Researcher: The target is PRTRC system protein C from Bacteroidota, possibly just one domain of it: MLLAKQLVREFILDDNGQKITLSDPESNWSVQAVLNFYSNTYPILTTAKVSEPVIIDGTILYRFESAIGTKG

The starting binder is a nanobody, numbered sequentially along its chain: QVQLVESGGGLVQAGGSLRLSCAASGRISSSYIFGWFRQAPGKERDIVAAISWSSGSTYYADSVKGRFTISRDNAKNTVYLQMNSLKPEDTAVYYCNAKDVNPPYGKPSESWGQGTQVTVSS

Folding the sequences together gives this model.
């Protein structure tokens, strides 16, 4: 049995340059499951994509990027 | 899931350097995070460094910042830990870890190597 300290996840909704930080509702969910969970609260996430993970300040950061705000 | 084999450990004098390698086999997706952890006798296993497979972004524990460098070679499926200015308190078994929290196939997974001993003598 391993007692390893793990990096935690954070999720960012980026809406036209305005960042909304979303907590991790369940650490054993896939990131896609987290996105689906929050899409019930933030309808803009219904068509969002999940970014690749980036490690920042000891956290694993995922962005939920709307098709409107990311690129053409 | 992936299998991990560490190498490069050994005995070195304080102030010396070692380079650890972690060879990964199996399917590695872009969502993988690789890490080096260490465990000294009687202590918990602690994170040393981590790297995102896709972005190359990194994390270092405060105790190793400026002395250790994690890197990856995507073509060789290998993650490295360059350890410089080694101190006796760096003595531990070093473990490679691979974690996929958003896999395209199957459940999130975590894999560990069997570890490689690093001993730093004064």
């Amino acid at each position: 049995m391993l007692l390893a300290k793990q990096l935690v996840r954070e999720f960012i909704l980026d809406d036209n340059g305005q960042k909304i930080t979303l907590s991790d509702p369940e650490s054993n969910w896939s990131v896609q499951a987290v996105l689906n969970f929050y899409s019930n609260t933030y309808p803009i996430l219904t068509t969002a994509k999940v970014s690749e993970p980036v490690i920042i300040d000891g956290t694993i950061l995922y962005r939920f990027e709307s098709a409107i705000g990311t690129k053409g | 899931q992936v299998q991990l084999v560490e190498s490069g450990g050994g005995l070195v004098q304080a102030g010396g350097s070692l380079r650890l390698s972690c060879a990964a086999s199996g399917r590695i997706s872009s969502s993988y995070i690789f890490g080096w952890f260490r465990q000294a006798p009687g202590k918990e296993r602690d994170i040393v460094a981590a790297i995102s497979w896709s972005s190359g972004s990194t994390y270092y524990a405060d105790s190793v910042k400026g002395r250790f460098t994690i890197s990856r070679d995507n073509a060789k499926n290998t993650v490295y830990l360059q350890m410089n200015s080694l101190k006796p308190e760096d003595t531990a078994v070093y473990y490679c870890n691979a974690k996929d929290v958003n896999p395209p196939y199957g459940k999130p997974s975590e894999s560990w190597g069997q570890g490689t001993q690093v001993t730093v003598s004064s």

How does it sit?

Modeller: All the structures and binding effects here are computed predictions, with no laboratory measurement behind them. The binder's CDR1 and CDR2 lie along target residues E52 to I55. Its CDR3 reaches the target's Q6, S30, V31 and Y62, while its framework I47 and CDR2 Y59 rest against target L7. This design is our initial baseline.

Researcher: What does S52→R + V101→I + N102→A do to the binder?

Modeller: S52 hydrogen-bonds to the target's P53 backbone, while V101 and N102 touch target Y62 and V31, respectively. The mutant ranks lower. It has no reliable docking position, and the three substitutions cannot be judged separately.

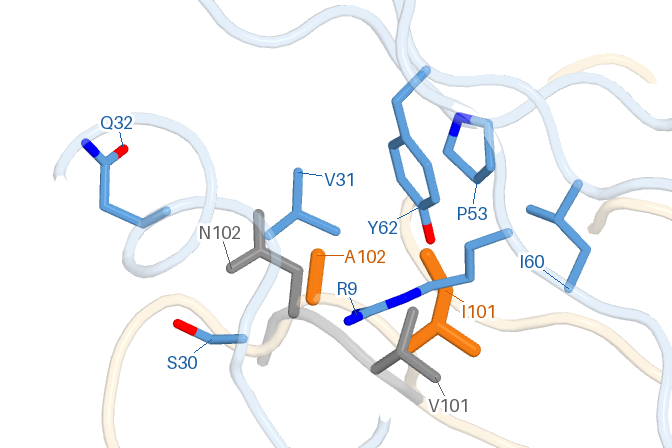
V101→I and N102→A, overlaid on the earlier pose near target V31 and Y62, with old side chains gray, new ones orange and target residues blue. In every panel, a dashed line is a polar contact in that particular model; the text counts only contacts that most of the models share.

Researcher: And S57→N, in CDR2?

Modeller: S57 lies against target I55 and hydrogen-bonds to its backbone. Predicted affinity falls, and the placement becomes uncertain. Asparagine can also form hydrogen bonds, but its longer amide may not fit where serine does.

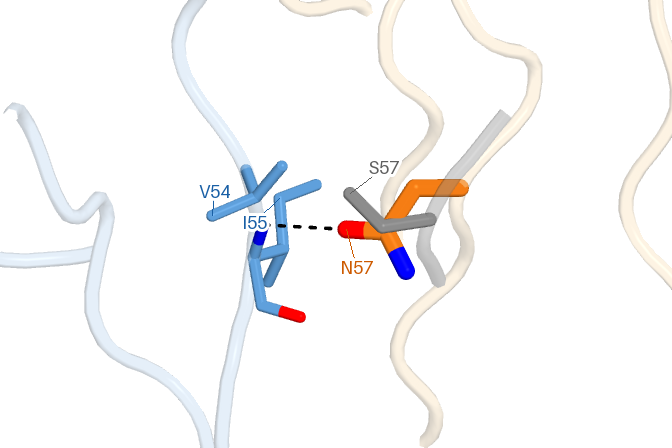
S57→N beside target V54 and I55.

Researcher: What about I51→M?

Modeller: Binder I51 only grazes target I55. Predicted binding is essentially unchanged. Methionine makes the same marginal contact, so this hydrophobic swap probably matters little to the interface.

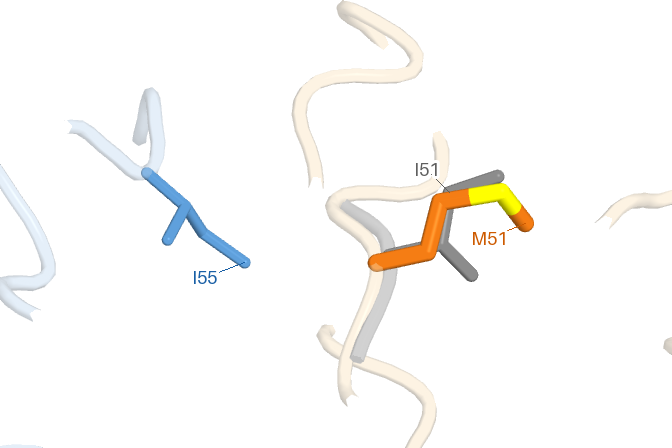
I51→M beside target I55.

Researcher: How does S57→G fare?

Modeller: This removes the side chain that meets target I55. Predicted binding is weaker, with no dependable pose. Being small is apparently not enough, which suggests the serine hydroxyl contributes.

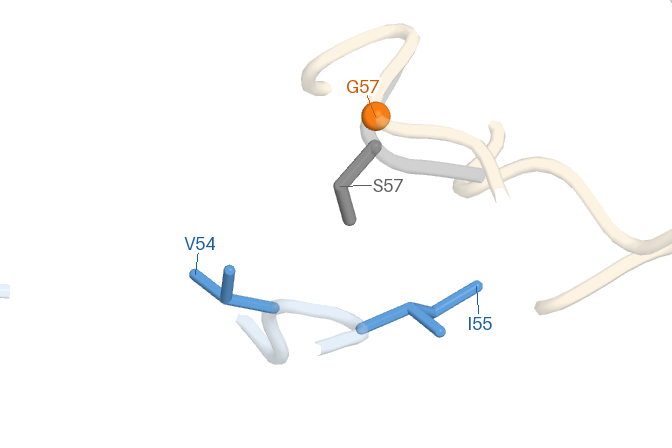
S57→G with target V54 and I55.

Researcher: And S57→M?

Modeller: A long hydrophobic chain replaces the serine bonded to the target's I55 backbone. Predicted affinity is lower, and again the binder finds no clear placement. All three replacements are consistent with a need for a short hydrogen-bonding group, so S57 stays.

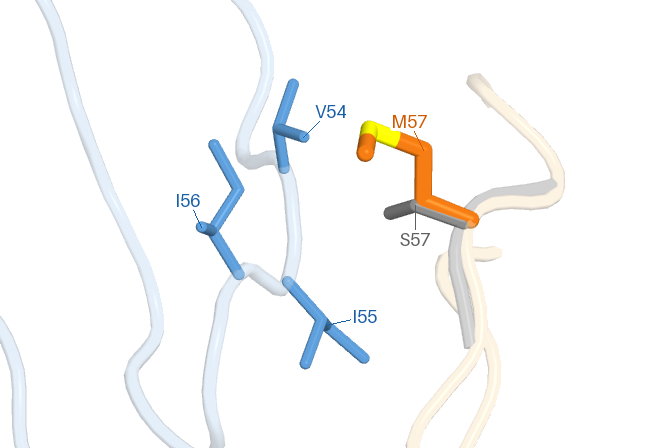
S57→M, overlaid on the earlier pose near target V54, I55 and I56.

Researcher: What happens with V101→W in CDR3?

Modeller: The valine sits against target Y62. Predicted affinity rises sharply, and this mutant becomes the baseline. W101 lies against target R9 and S27 and forms a backbone-to-backbone hydrogen bond with target V31, while binder N102 gains contact with target V50. The broad indole ring probably covers surface that valine cannot reach and helps seat the loop.

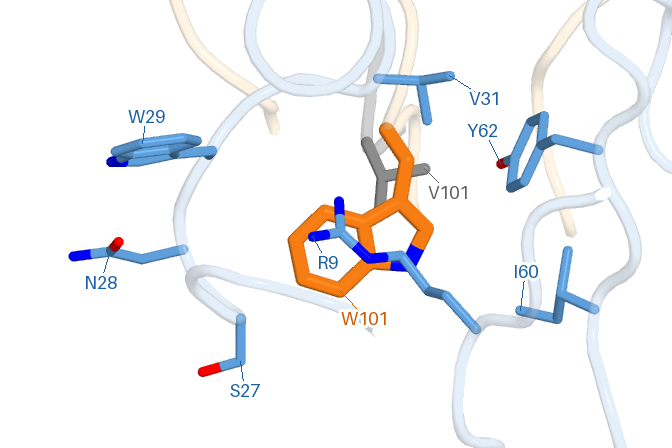
V101→W among target R9, S27, V31 and Y62.

Researcher: From there, W101→P?

Modeller: That replaces the ring touching target R9 and S27. The mutant ranks far lower. Proline keeps the backbone bond to target V31, but both ring contacts go, as does binder N102's contact with target V50. In this setting, the backbone bond alone seems insufficient.

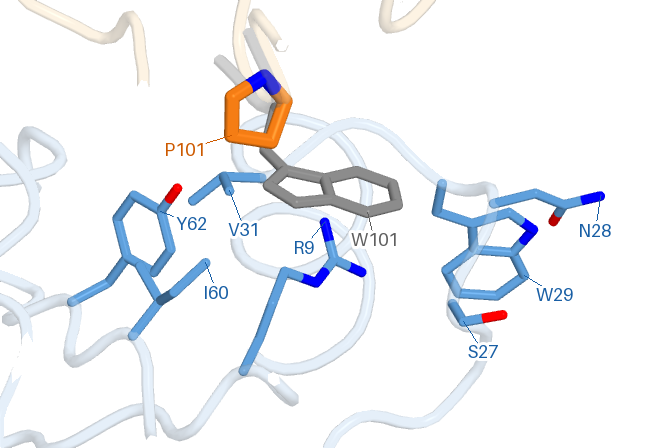
W101→P near target R9, S27 and V31.

Researcher: What does G106→D do?

Modeller: Binder G106 just brushes target S30. Predicted affinity holds about level, so glycine stays. Aspartate remains at the fringe, where its charge presumably finds little to interact with. A new contact between binder W112 and target A4 brings no evident benefit.

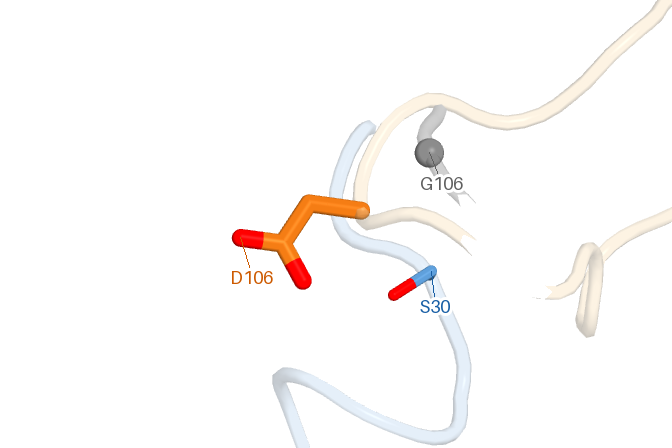
G106→D beside target S30.

Researcher: How about S52→R + S54→N + N102→L?

Modeller: Binder S52 bonds to the target's P53 backbone and touches I55, and binder S54 meets target E52. Binder N102 contacts target V31 and V50 and bonds to the Q32 backbone. Predicted binding is much weaker, with no trustworthy pose. Losing the two backbone partners could explain it, but no substitution is isolated.

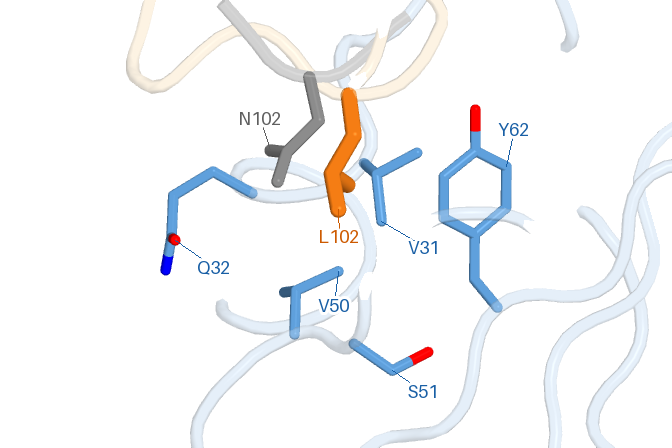
N102→L, overlaid on the earlier pose near target V31, Q32 and V50.

Researcher: And S52→N alone?

Modeller: This changes the serine that meets target P53 and I55. Predicted affinity falls steeply. Asparagine bonds to target E52 instead, while binder S30 and S54 lose their contacts with that glutamate and binder I33 leaves target P53. Binder Y59 and W101 gain contacts, apparently without compensating. The larger side chain probably disturbs the fit of its neighbours.

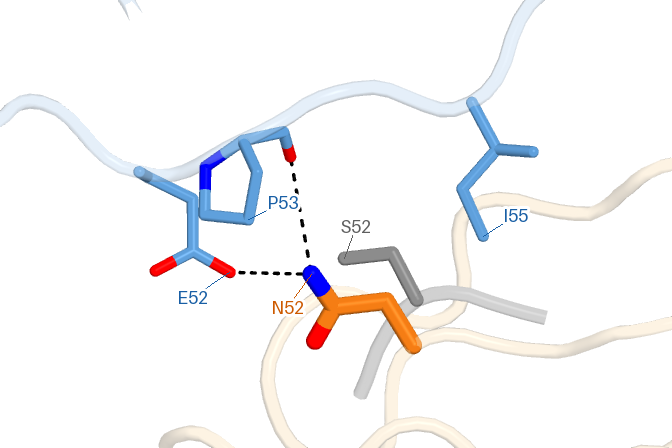
S52→N with target E52, P53 and I55.

Researcher: What about P108→S?

Modeller: Binder P108 rests against the target's loop at W29 and S30. This mutant ranks much lower. Serine makes no consistent target contact, and binder S54 loses target E52, although W101 picks up target I60. A small polar residue seems a poor substitute for proline's nonpolar surface.

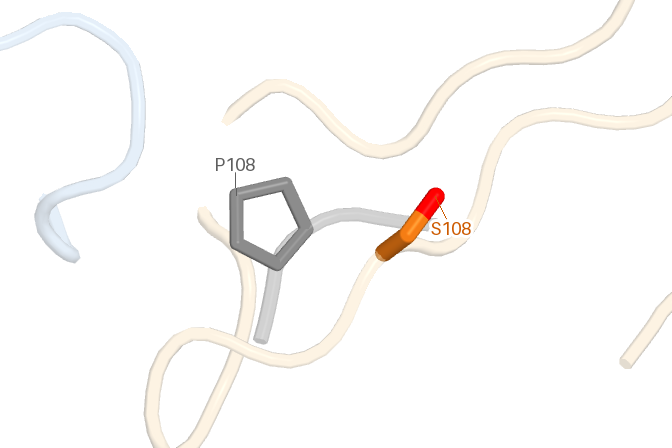
P108→S, with the old binder overlaid on the new pose and no target residue close enough to draw.

Researcher: How does S55→Y come out?

Modeller: Binder S55 is only faintly in contact with target P53 and V54. The ranking hardly moves, so the baseline stands. Tyrosine settles against target V54, but binder S52 loses its bond to the target's P53 backbone. The gain and loss may cancel.

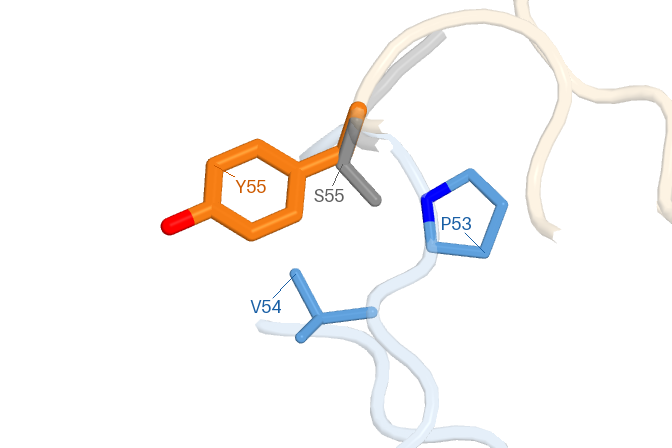
S55→Y beside target P53 and V54.

Researcher: What about S31→Y + K99→Q + W101→P?

Modeller: Binder S31 skims target E52 and P53, K99 has no stable contact in this baseline, and W101 holds target R9, S27 and V31. Predicted affinity is higher, and all three substitutions carry forward.

The pose shifts. Y31 stretches along target V50, S51, E52 and P53 and hydrogen-bonds to the V50 backbone. P101 keeps the bond to target V31 and touches Y62. Binder Q99, I33 and F37 meet target L3, while binder I33 and N102 lose target I55 and V50, respectively. Since W101→P alone lowers predicted affinity, its companions presumably compensate or create a setting that suits it. This mutant cannot tell us which one matters.

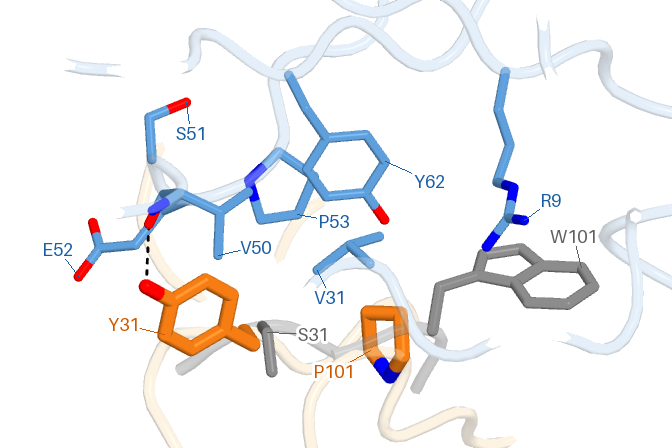
S31→Y and W101→P, with target V31, V50 to P53, and Y62.

Researcher: And P108→L on that baseline?

Modeller: The proline now contacts target N28, W29 and S30. Predicted binding is stronger, making this the new baseline. Leucine touches target A4 and N28 and forms a backbone-to-backbone bond with N28. Binder G106 gains a similar bond with target S30, and binder N97 and E110 meet target L3 as Q99 lets go.

Leucine offers nonpolar surface plus the backbone NH that proline lacks. Serine has that NH too, yet ranks lower on the earlier baseline, so the hydrophobic side chain probably matters.

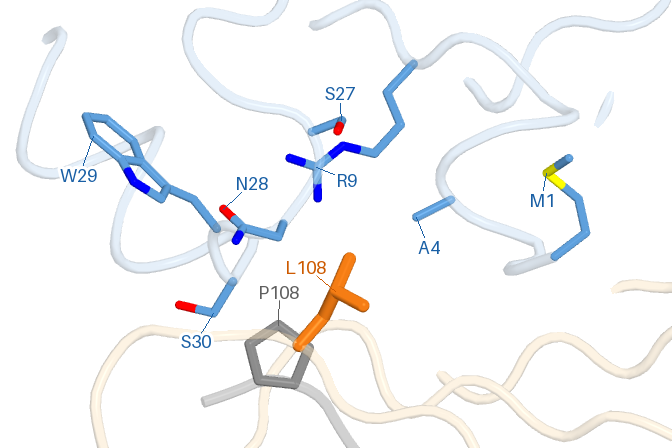
P108→L near target A4, N28, W29 and S30.

Researcher: What does S30→H + Y59→K + Q99→M do?

Modeller: Binder S30 touches and hydrogen-bonds to target E52, Y59 lies against target L7 and G58, and Q99 grazes target L3, A4 and Y62. Predicted affinity is far lower. H30 keeps the contact but loses the bond, K59 retains the tyrosine's partners, and M99 rests on target L3 and A4. Binder N102 loses target V31, while binder S55 and G106 gain hydrogen bonds. These mixed changes do not single out a cause.

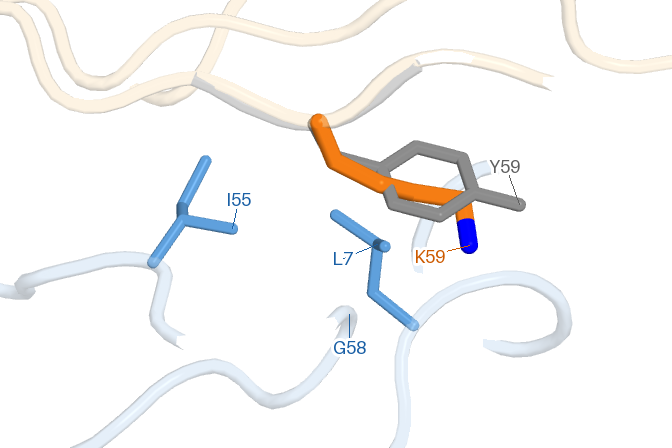
Y59→K with target L7, I55 and G58.

Researcher: And S30→H by itself?

Modeller: Only the binder serine bonded to target E52 changes. Predicted affinity falls, though less than with the triple substitution. Histidine still touches the glutamate without hydrogen-bonding to it, so the hydroxyl seems better placed for that carboxylate. The triple's larger drop suggests an added cost from Y59→K, Q99→M or their combination.

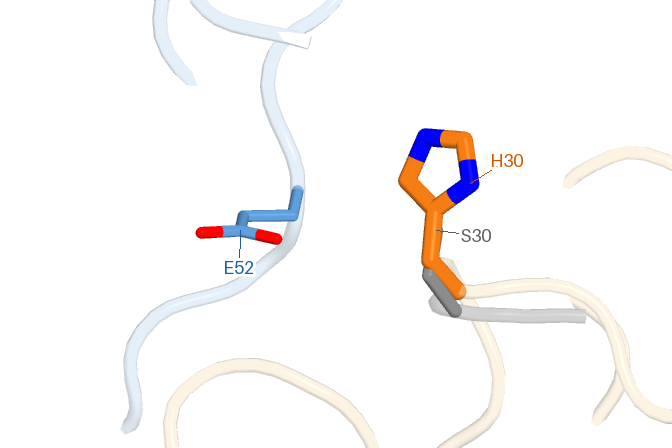
S30→H beside target E52.

Researcher: What happens with Y31→S?

Modeller: Binder Y31 covers target V50 to P53 and bonds to the V50 backbone. Predicted binding is far weaker. Serine only skims target E52 and P53. Binder S54 and G106 lose their bonds to target E52 and S30, and binder N97 leaves target L3, with a few new contacts elsewhere failing to make up for it. This reversal isolates the tyrosine as a major contributor, probably because its ring spans the target loop and steadies the whole pose.

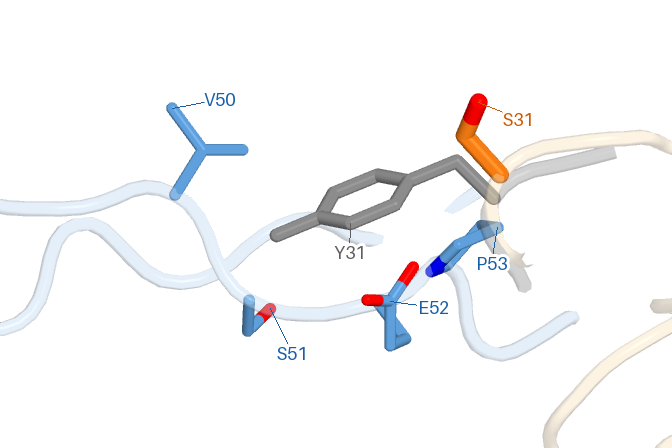
Y31→S with target V50, S51, E52 and P53.

Researcher: Which design ranks highest overall?

Modeller: The one carrying S31→Y + K99→Q + V101→P + P108→L relative to the start. Its predicted affinity is far higher than the starting design's, and its interface is modelled with confidence. Its sequence is: QVQLVESGGGLVQAGGSLRLSCAASGRISSYYIFGWFRQAPGKERDIVAAISWSSGSTYYADSVKGRFTISRDNAKNTVYLQMNSLKPEDTAVYYCNAQDPNPPYGKLSESWGQGTQVTVSS

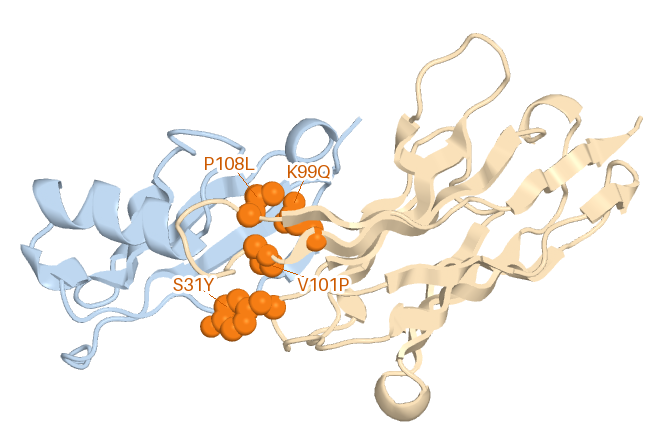
The whole final complex, with the target pale blue, the binder pale orange and side chains that differ from the start as orange spheres.

Researcher: So what does this target want from a binder?

Modeller: The predictions favor an aromatic side chain, here tyrosine, at binder position 31, lying along the target's V50 to P53 loop. Around it they favor serines at binder positions 30, 52 and 57, bonding to target E52 and the backbones of P53 and I55.

In CDR3, they favor leucine at 108, with backbone bonds from binder residues 101, 106 and 108 to target V31, S30 and N28. Position 101 depends on context: tryptophan suits the earlier pose, while proline appears in the best design alongside Y31 and Q99. Binder N102, I33, F37, I47 and Y59 complete much of the interface, the last four covering hydrophobic surface around target L3 and L7, though none is tested alone.

The swaps at binder positions 51, 55 and 106 make little predicted difference. What the predictions disfavor is enlarging the serines at 30, 52 or 57, removing the side chain at 57, or putting a small polar residue at 31 or 108.